Researcher: The target is a phage head-tail joining protein, with this sequence: MAGGRLSDRIRVQRMVREGSTITGWADLELTPGVPLVLWADMNETPGGDTTVGGRQEAARQATIRLRATMPAYQVEASDRIVARGAVWKIRGAPAQSEARADVLVIACEEWVQPPDFGD

The starting minibinder has this sequence: HLHRRLLSRESYEAPVTEDGEERDARVIVFDFELDDGNDLLVVIVIDEEGRMRMMVMRIPRPQ

A model of the two together, with the target as the first chain:
């Protein structure tokens, strides 16, 4: 259960399209005019210990745990997370915890220089 | 008769837009599970003047 440590507020952003053109990122809204904010347990890990061949990983990684509720189910793999003063790209699809069905788990990696757009 | 089971009650503060104007508000979200495979999502918005708005949505639960 992530309940006792749901002390981080997170926002979710989704790409905005106009026709075939991506024009930016916008905060997800719970309903029009009402921003979605989720309380989460966020655990950062040091950049991976993948020092194979002497290469260092620059971006920090984190695991975000949320209650598995309808607001949290809105998050998709292509979204990005705004939390702790940083932007985090989601790695893979959000998934329910194997140990706890009432917990949704999001693996993410810090975007040190978050783009307005990627191709 | 559908029985309701409260799954979660969460609240946060956020800038809410109404009629093109942004105001700080408290948002309270209730997620109820219904016996028919849907959730009932109740969203309460209380602005800084104490005015309350409630929205109710019935949404299929993905699990």
């Amino acid at each position: 259960m992530a309940g006792g440590r749901l002390s981080d507020r997170i926002r979710v952003q989704r790409m905005v399209r106009e026709g075939s053109t991506i024009t930016g990122w916008a905060d997800l809204e719970l309903t029009p005019g009402v921003p979605l904010v989720l309380w989460a347990d966020m655990n950062e890990t040091p950049g991976g210990d993948t020092t194979v061949g002497g290469r260092q990983e620059a971006a920090r990684q984190a695991t975000i745990r949320l209650r598995a509720t309808m607001p949290a189910y809105q998050v998709e793999a292509s979204d990005r997370i705004v939390a702790r003063g940083a932007v985090w790209k989601i790695r893979g699809a959000p998934a329910q915890s194997e140990a706890r069905a009432d917990v949704l788990v999001i693996a993410c990696e810090e975007w040190v220089q978050p783009p307005d757009f990627g191709d | 008769h559908l029985h309701r089971r409260l799954l979660s009650r969460e609240s946060y503060e956020a800038p809410v837009t109404e009629d093109g104007e942004e105001r700080d508000a408290r948002v309270i979200v209730f997620d109820f599970e219904l016996d028919d495979g849907n959730d009932l999502l109740v969203v309460i918005v209380i602005d800084e003047e104490g005015r309350m708005r409630m929205m109710v949505m019935r949404i299929p639960r993905p699990q």

Modeller: The effect of each replacement is inferred from a predicted interface, so structures and outcomes alike are computed rather than measured.

Researcher: What happens when the binder takes S8L and R61Q?

Modeller: The pair is predicted to be strongly deleterious. S8, in strand 1, grazes target T69, while leucine finds no steady contact. Loop residue R61 brushes target A68, M70 and Y73, and glutamine brushes only M70. Binder R9 and E10 gain packing, but binder D31 loses its hydrogen bond and packing with target M70, which may be the greater cost.

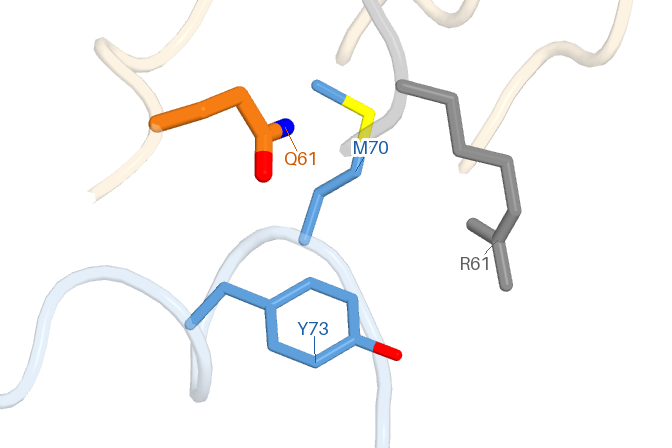
R61Q near target M70 and Y73, with the old binder laid onto the new pose, the old side chain gray, the new one orange and target residues blue. These views use one predicted model apiece and draw its polar contacts as dashes; the text follows the consensus of the predictions, so the two can differ.

Researcher: And E13Q, in strand 1?

Modeller: It is predicted to be neutral. E13 has a backbone hydrogen bond with target R9, whereas glutamine only skims that residue. Neither the bond nor the negative charge appears essential, and the starting design remains the running best.

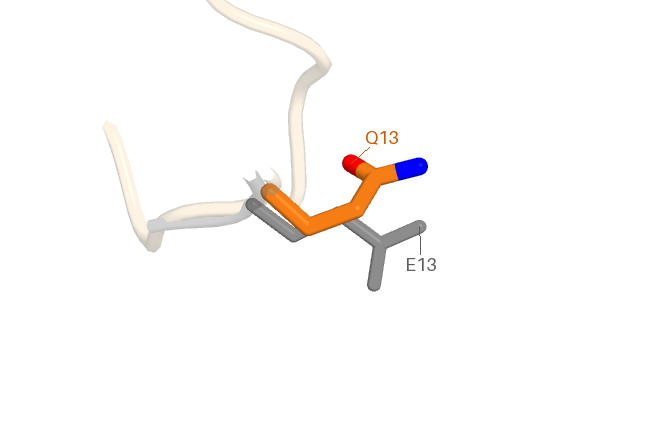
E13Q, with no target residue close enough to be drawn.

Researcher: What about S11A, on the same strand?

Modeller: Neutral is the prediction here too. Serine and alanine both make a backbone hydrogen bond with target W39, so the serine hydroxyl seems dispensable. The replacement is not kept.

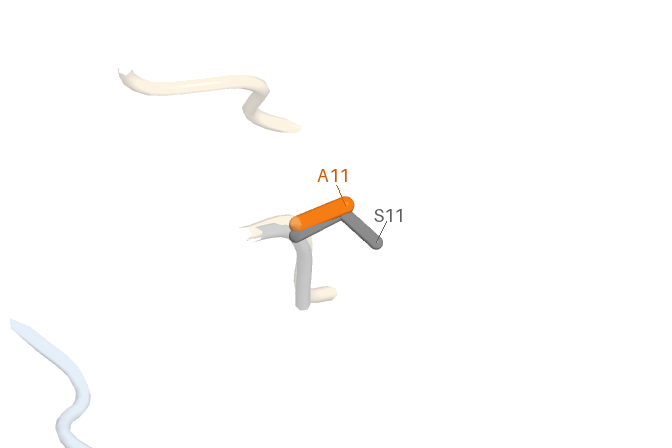
S11A, with no target residue near enough to show.

Researcher: How do V43I and R61K fare together?

Modeller: This mutant is predicted to be deleterious. In strand 3, isoleucine rests against target L30 as valine does, and binder S8 gains packing with target T69. Lysine keeps the positive charge at 61, but of arginine's light contacts it retains only target M70. Either the bulkier isoleucine or the missing guanidinium group could be responsible.

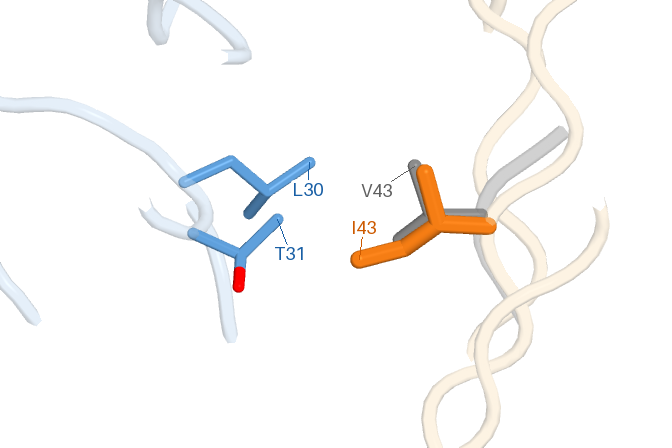
V43I beside target L30 and T31.

Researcher: What do E10R and D39Y do?

Modeller: They are predicted to be strongly deleterious, and the binder can no longer be placed reliably. In the running best, E10 lies lightly against target W39 and R67, and D39, in strand 3, packs against target M70. Arginine might be repelled by R67, or tyrosine might crowd M70, but the effects cannot be separated.

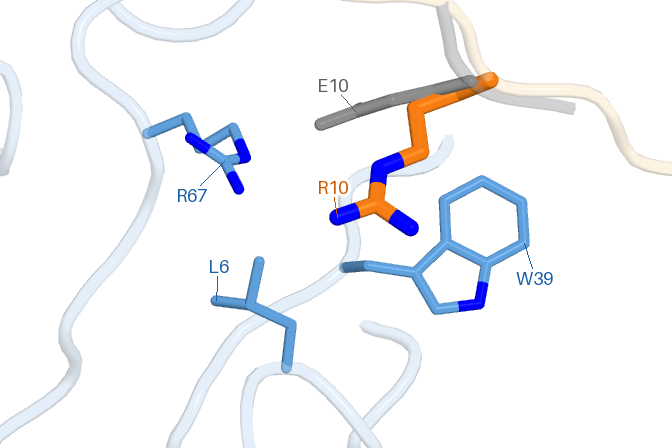
E10R with target L6, W39 and R67.

Researcher: And A14T with V27I?

Modeller: The predicted effect is neutral, so neither is carried forward. Threonine in strand 1 keeps alanine's contact with target P35, and isoleucine in strand 2 keeps valine's with target V34. Binder V45 loses its packing against V34 at no evident net cost.

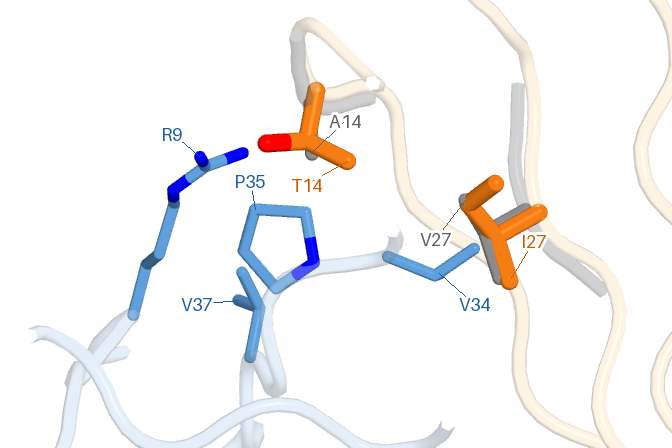
A14T and V27I with target R9, V34, P35 and V37.

Researcher: What comes of Y12L and Q63M?

Modeller: A strongly deleterious effect is predicted, leaving the binder's position uncertain. Y12, in strand 1, hydrogen-bonds to the backbone of target P35 and lies against target V37, while the terminal Q63 has no lasting contact. That makes the tyrosine the likelier loss, though this pair cannot establish it.

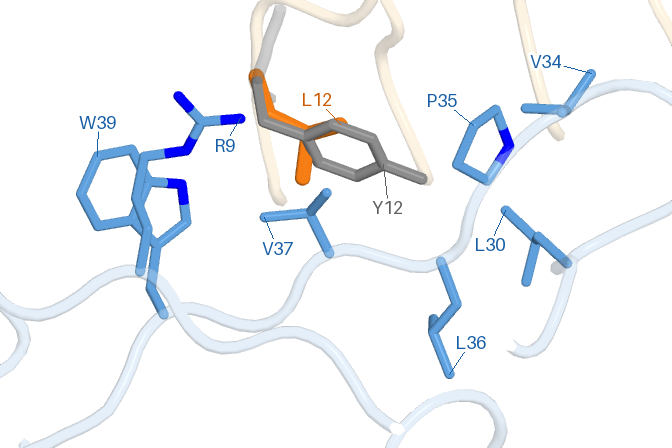
Y12L laid onto the earlier design's pose, near target P35, L36, V37 and W39.

Researcher: What about Y12E alone?

Modeller: It too is predicted to be strongly deleterious, with no dependable placement of the binder. A charged glutamate has no ring to lay against target V37 and cannot donate a hydrogen bond to the backbone of target P35, so it probably fills neither of tyrosine's roles.

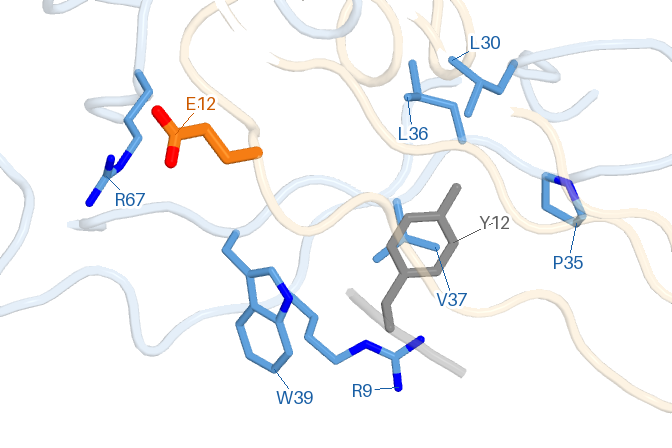
Y12E laid onto the earlier design's pose, near target R9, P35, V37 and W39.

Researcher: And Y12F?

Modeller: Even this is predicted to be strongly deleterious. Phenylalanine still packs against target V37, but the hydrogen bond to target P35 is gone. Elsewhere, binder D31 picks up target T69 and binder V45 lets go of target V34. Since the replacement removes only a hydroxyl, that group and its bond appear central to the interface.

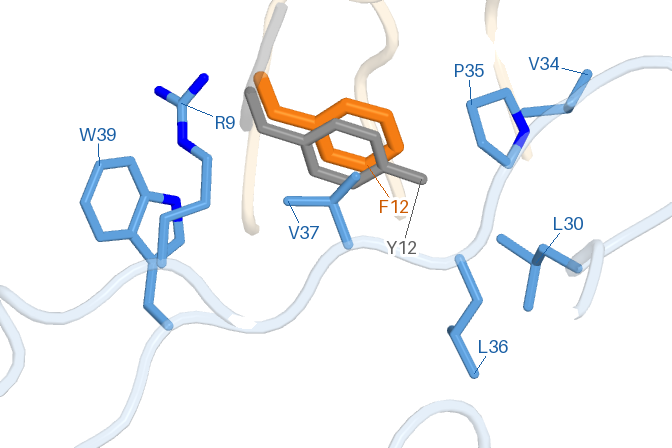
Y12F among target P35, L36, V37 and W39.

Researcher: How does V29A, in strand 2, turn out?

Modeller: The replacement is predicted to be deleterious. Valine sits against target L30, which the shorter alanine hardly reaches, and binder V45 again loses target V34. The likely cost is poorer hydrophobic cover for L30.

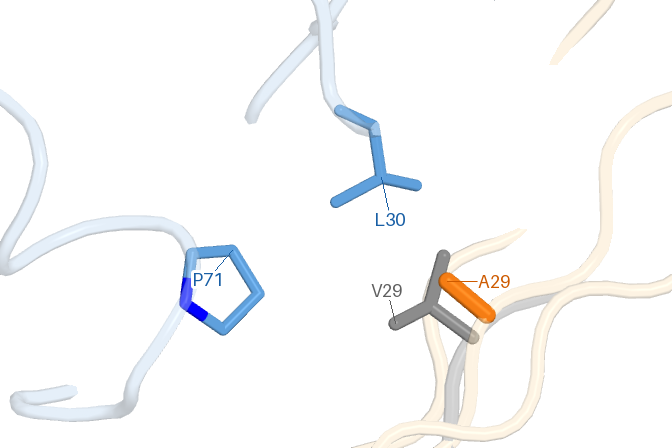
V29A with target L30 and P71.

Researcher: What does R61E do?

Modeller: Reversing this charge is predicted to be strongly deleterious. Arginine's glancing contacts with target A68, M70 and Y73 disappear. Binder D31 also stops packing against M70, and binder E13 loses its bond to target R9. Position 61 seems to matter more than its light contacts suggest, perhaps because arginine offsets the binder's acidic D31 and D39 around M70.

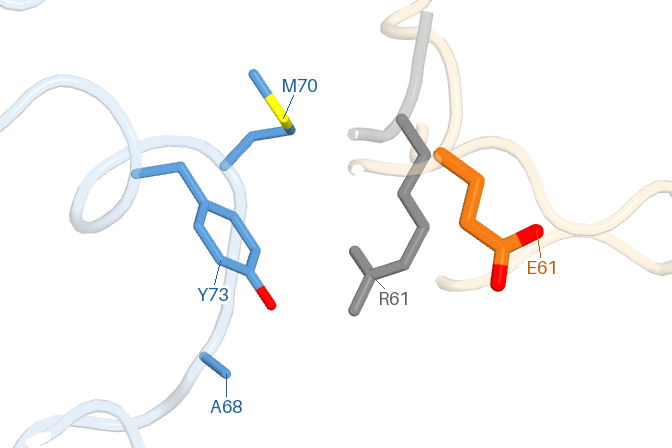
R61E near target A68, M70 and Y73.

Researcher: And D39L combined with R61H?

Modeller: That combination is predicted to be strongly deleterious. Leucine meets target M70 just as aspartate does, while histidine retains only a faint contact with target Y73. These small contact changes do not explain so large an effect, although it fits the poor results of the earlier mutants lacking R61.

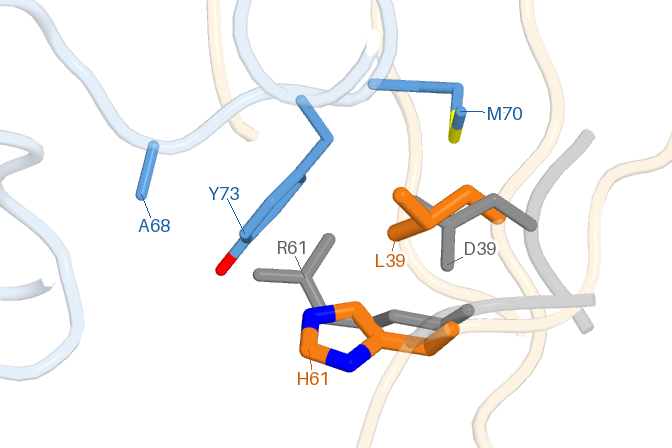
D39L and R61H with target A68, M70 and Y73.

Researcher: What about V43T and P62S?

Modeller: Together they are predicted to be deleterious. V43 packs against target L30, and loop residue P62 against target M70 and Y73, but threonine and serine merely graze those partners. Both put a hydroxyl where there was a nonpolar contact, so either could contribute.

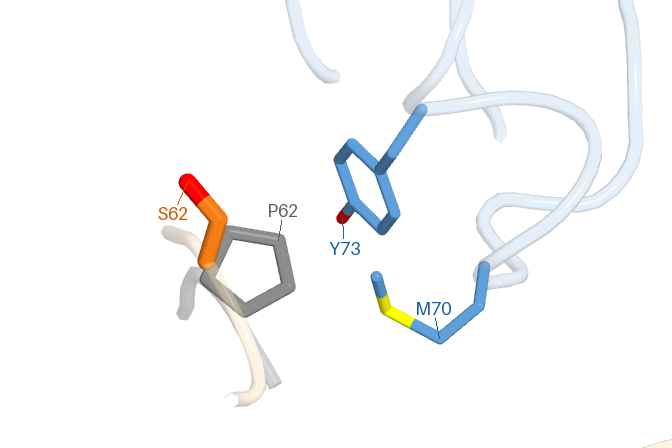
P62S beside target M70 and Y73.

Researcher: How does M57H, in strand 4, fare?

Modeller: It is predicted to be beneficial. Methionine has no stable contact with the target, whereas histidine both hydrogen-bonds to target T31 and packs against it. A ring with polar nitrogens plausibly suits this small polar residue, enough to outweigh binder V45 losing target V34. The M57H mutant becomes the running best.

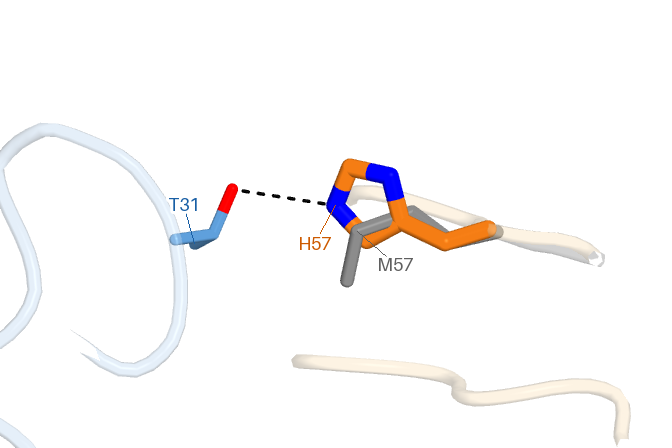
M57H beside target T31.

Researcher: On that background, what do E10I and D31L do?

Modeller: The prediction is strongly deleterious. Position 10 trades light contacts with target W39 and R67 for one with target V37. In strand 2, leucine lies against target M70 but cannot reproduce aspartate's hydrogen bond to its backbone. Although binder S8 gains target T69, binder D39 and L41 lose target M70 and P71, respectively. The D31 bond may hold this patch together, but no mutant isolates it.

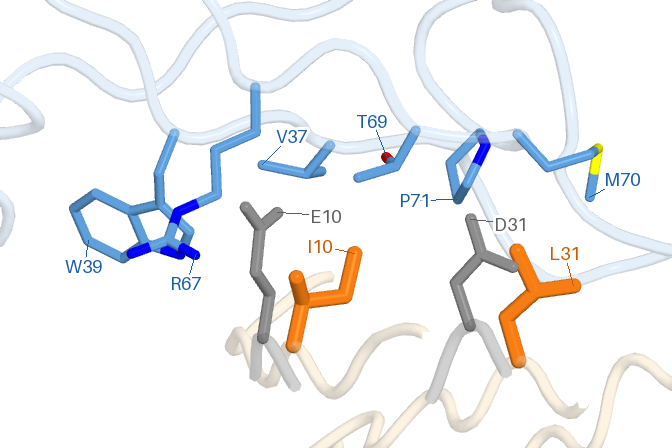
D31L and E10I with target V37, W39, R67, T69, M70 and P71.

Researcher: And V43L with R61W?

Modeller: This pair is also predicted to be strongly deleterious. Leucine reaches target V34 as well as L30. R61 packs against target M70 in the running best, and tryptophan adds target Y73. Binder E10 gains a salt bridge with target R67, yet binder H57 loses its hydrogen bond to target T31. The larger side chains may shift the binder, so that extra contacts come with a poorer overall fit.

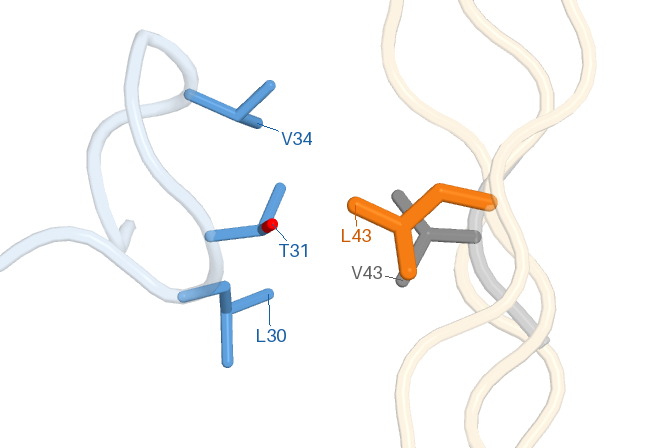
V43L with target L30, T31 and V34.

Researcher: What happens with L7D and P60L?

Modeller: They are predicted to be strongly deleterious. In strand 1, leucine's slight contact with target R67 becomes a backbone hydrogen bond with aspartate, while position 60, in strand 4, only skims target M70 either way. The contacts leave the outcome unexplained, though losing a hydrophobic leucine or a rigid proline could unsettle the binder's own shape.

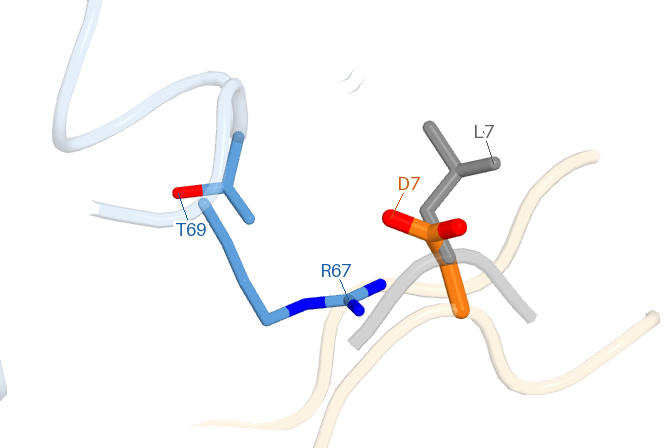
L7D near target R67 and T69.

Researcher: What about M55Y and I59L, both in strand 4?

Modeller: A beneficial effect is predicted. Methionine only brushes target T31, whereas tyrosine packs against it, and leucine preserves isoleucine's contact with target M70. Binder Y12 gains target W39, and binder V45 regains target V34. The broad ring may cover T31 better, but the credit belongs to the pair, and both join H57 in the running best.

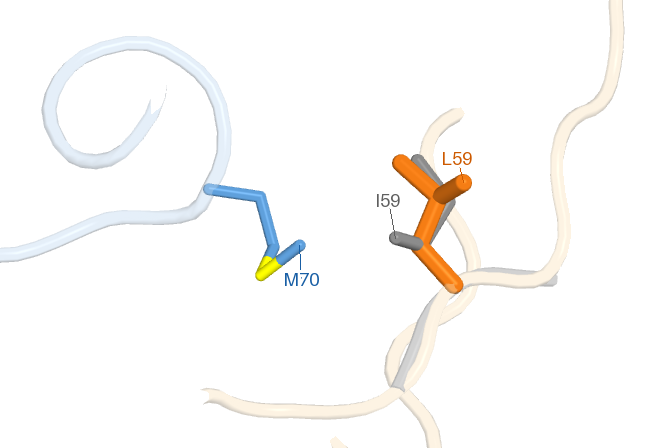
I59L beside target M70.

Researcher: And E10L with T17R, in strand 1?

Modeller: This mutant is predicted to be beneficial. Where glutamate grazes target W39 and R67, leucine settles against the nonpolar ring of target P71. Arginine keeps threonine's backbone-to-backbone hydrogen bond with target G33, packs there too, and forms a salt bridge with target E29. Either new interaction could help, and both replacements are kept.

Other contacts shift as well. Binder L7 gains a backbone hydrogen bond with target R67, and binder S8 and Y12 gain packing with target T69 and L36. Binder A14, D31 and P62 lose packing with target P35, T69 and M70, respectively.

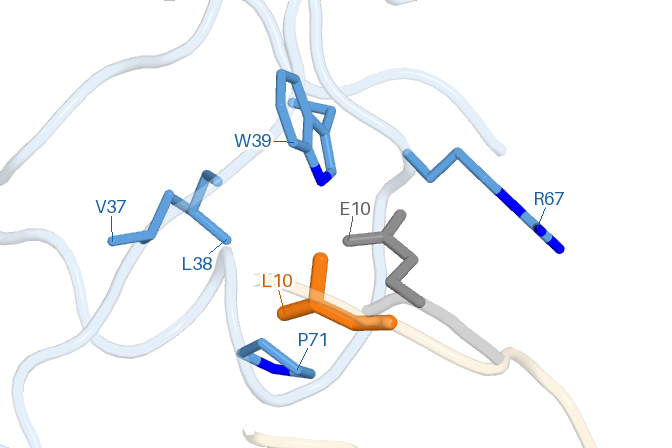
E10L with target V37, L38, W39, R67 and P71.

Researcher: Which design is best overall?

Modeller: It is the one carrying E10L, T17R, M55Y, M57H and I59L. Together these are predicted to be strongly beneficial relative to the start, and the interface is modelled with confidence. Its sequence is: HLHRRLLSRLSYEAPVREDGEERDARVIVFDFELDDGNDLLVVIVIDEEGRMRMYVHRLPRPQ

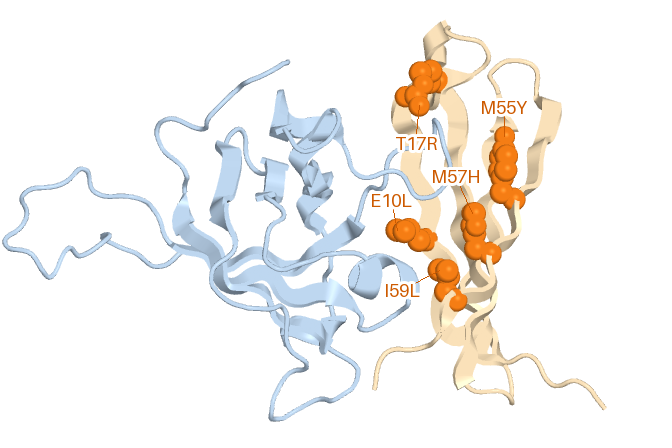
The whole final complex, with the target pale blue, the binder pale orange and side chains that differ from the start as orange spheres.

Researcher: What does this target want from a binder?

Modeller: The predictions favor a first strand held by backbone hydrogen bonds, from binder positions 7, 11, 13 and 17 to target R67, W39, R9 and G33. Its clearest side-chain need is tyrosine at 12, bonding to the backbone of target P35 and packing against target L36, V37 and W39. Leucine at 10 and arginine at 17 are favored as a pair, facing target P71 and E29.

Target L30 and V34 suit compact hydrophobic residues, here the binder's valines at 16, 27, 29, 43 and 45. Nearby, the predictions favor histidine at binder 57, whose hydrogen bond goes to the backbone of target L30 in the final design, and tyrosine at 55 against target T31, tried only alongside L59. Target M70, P71 and Y73 are covered by binder D31, D39, L41, L59 and P62, with D31 supplying a hydrogen bond to the M70 backbone.

Binder positions 11, 13, 14 and 27 tolerate the modest replacements tried. The predictions argue against removing the Y12 hydroxyl, shrinking V29 or reversing the charge of R61. Less certainly, because the evidence comes from paired replacements, they argue against other residues at 61 and against changing D31, D39, V43 or P62.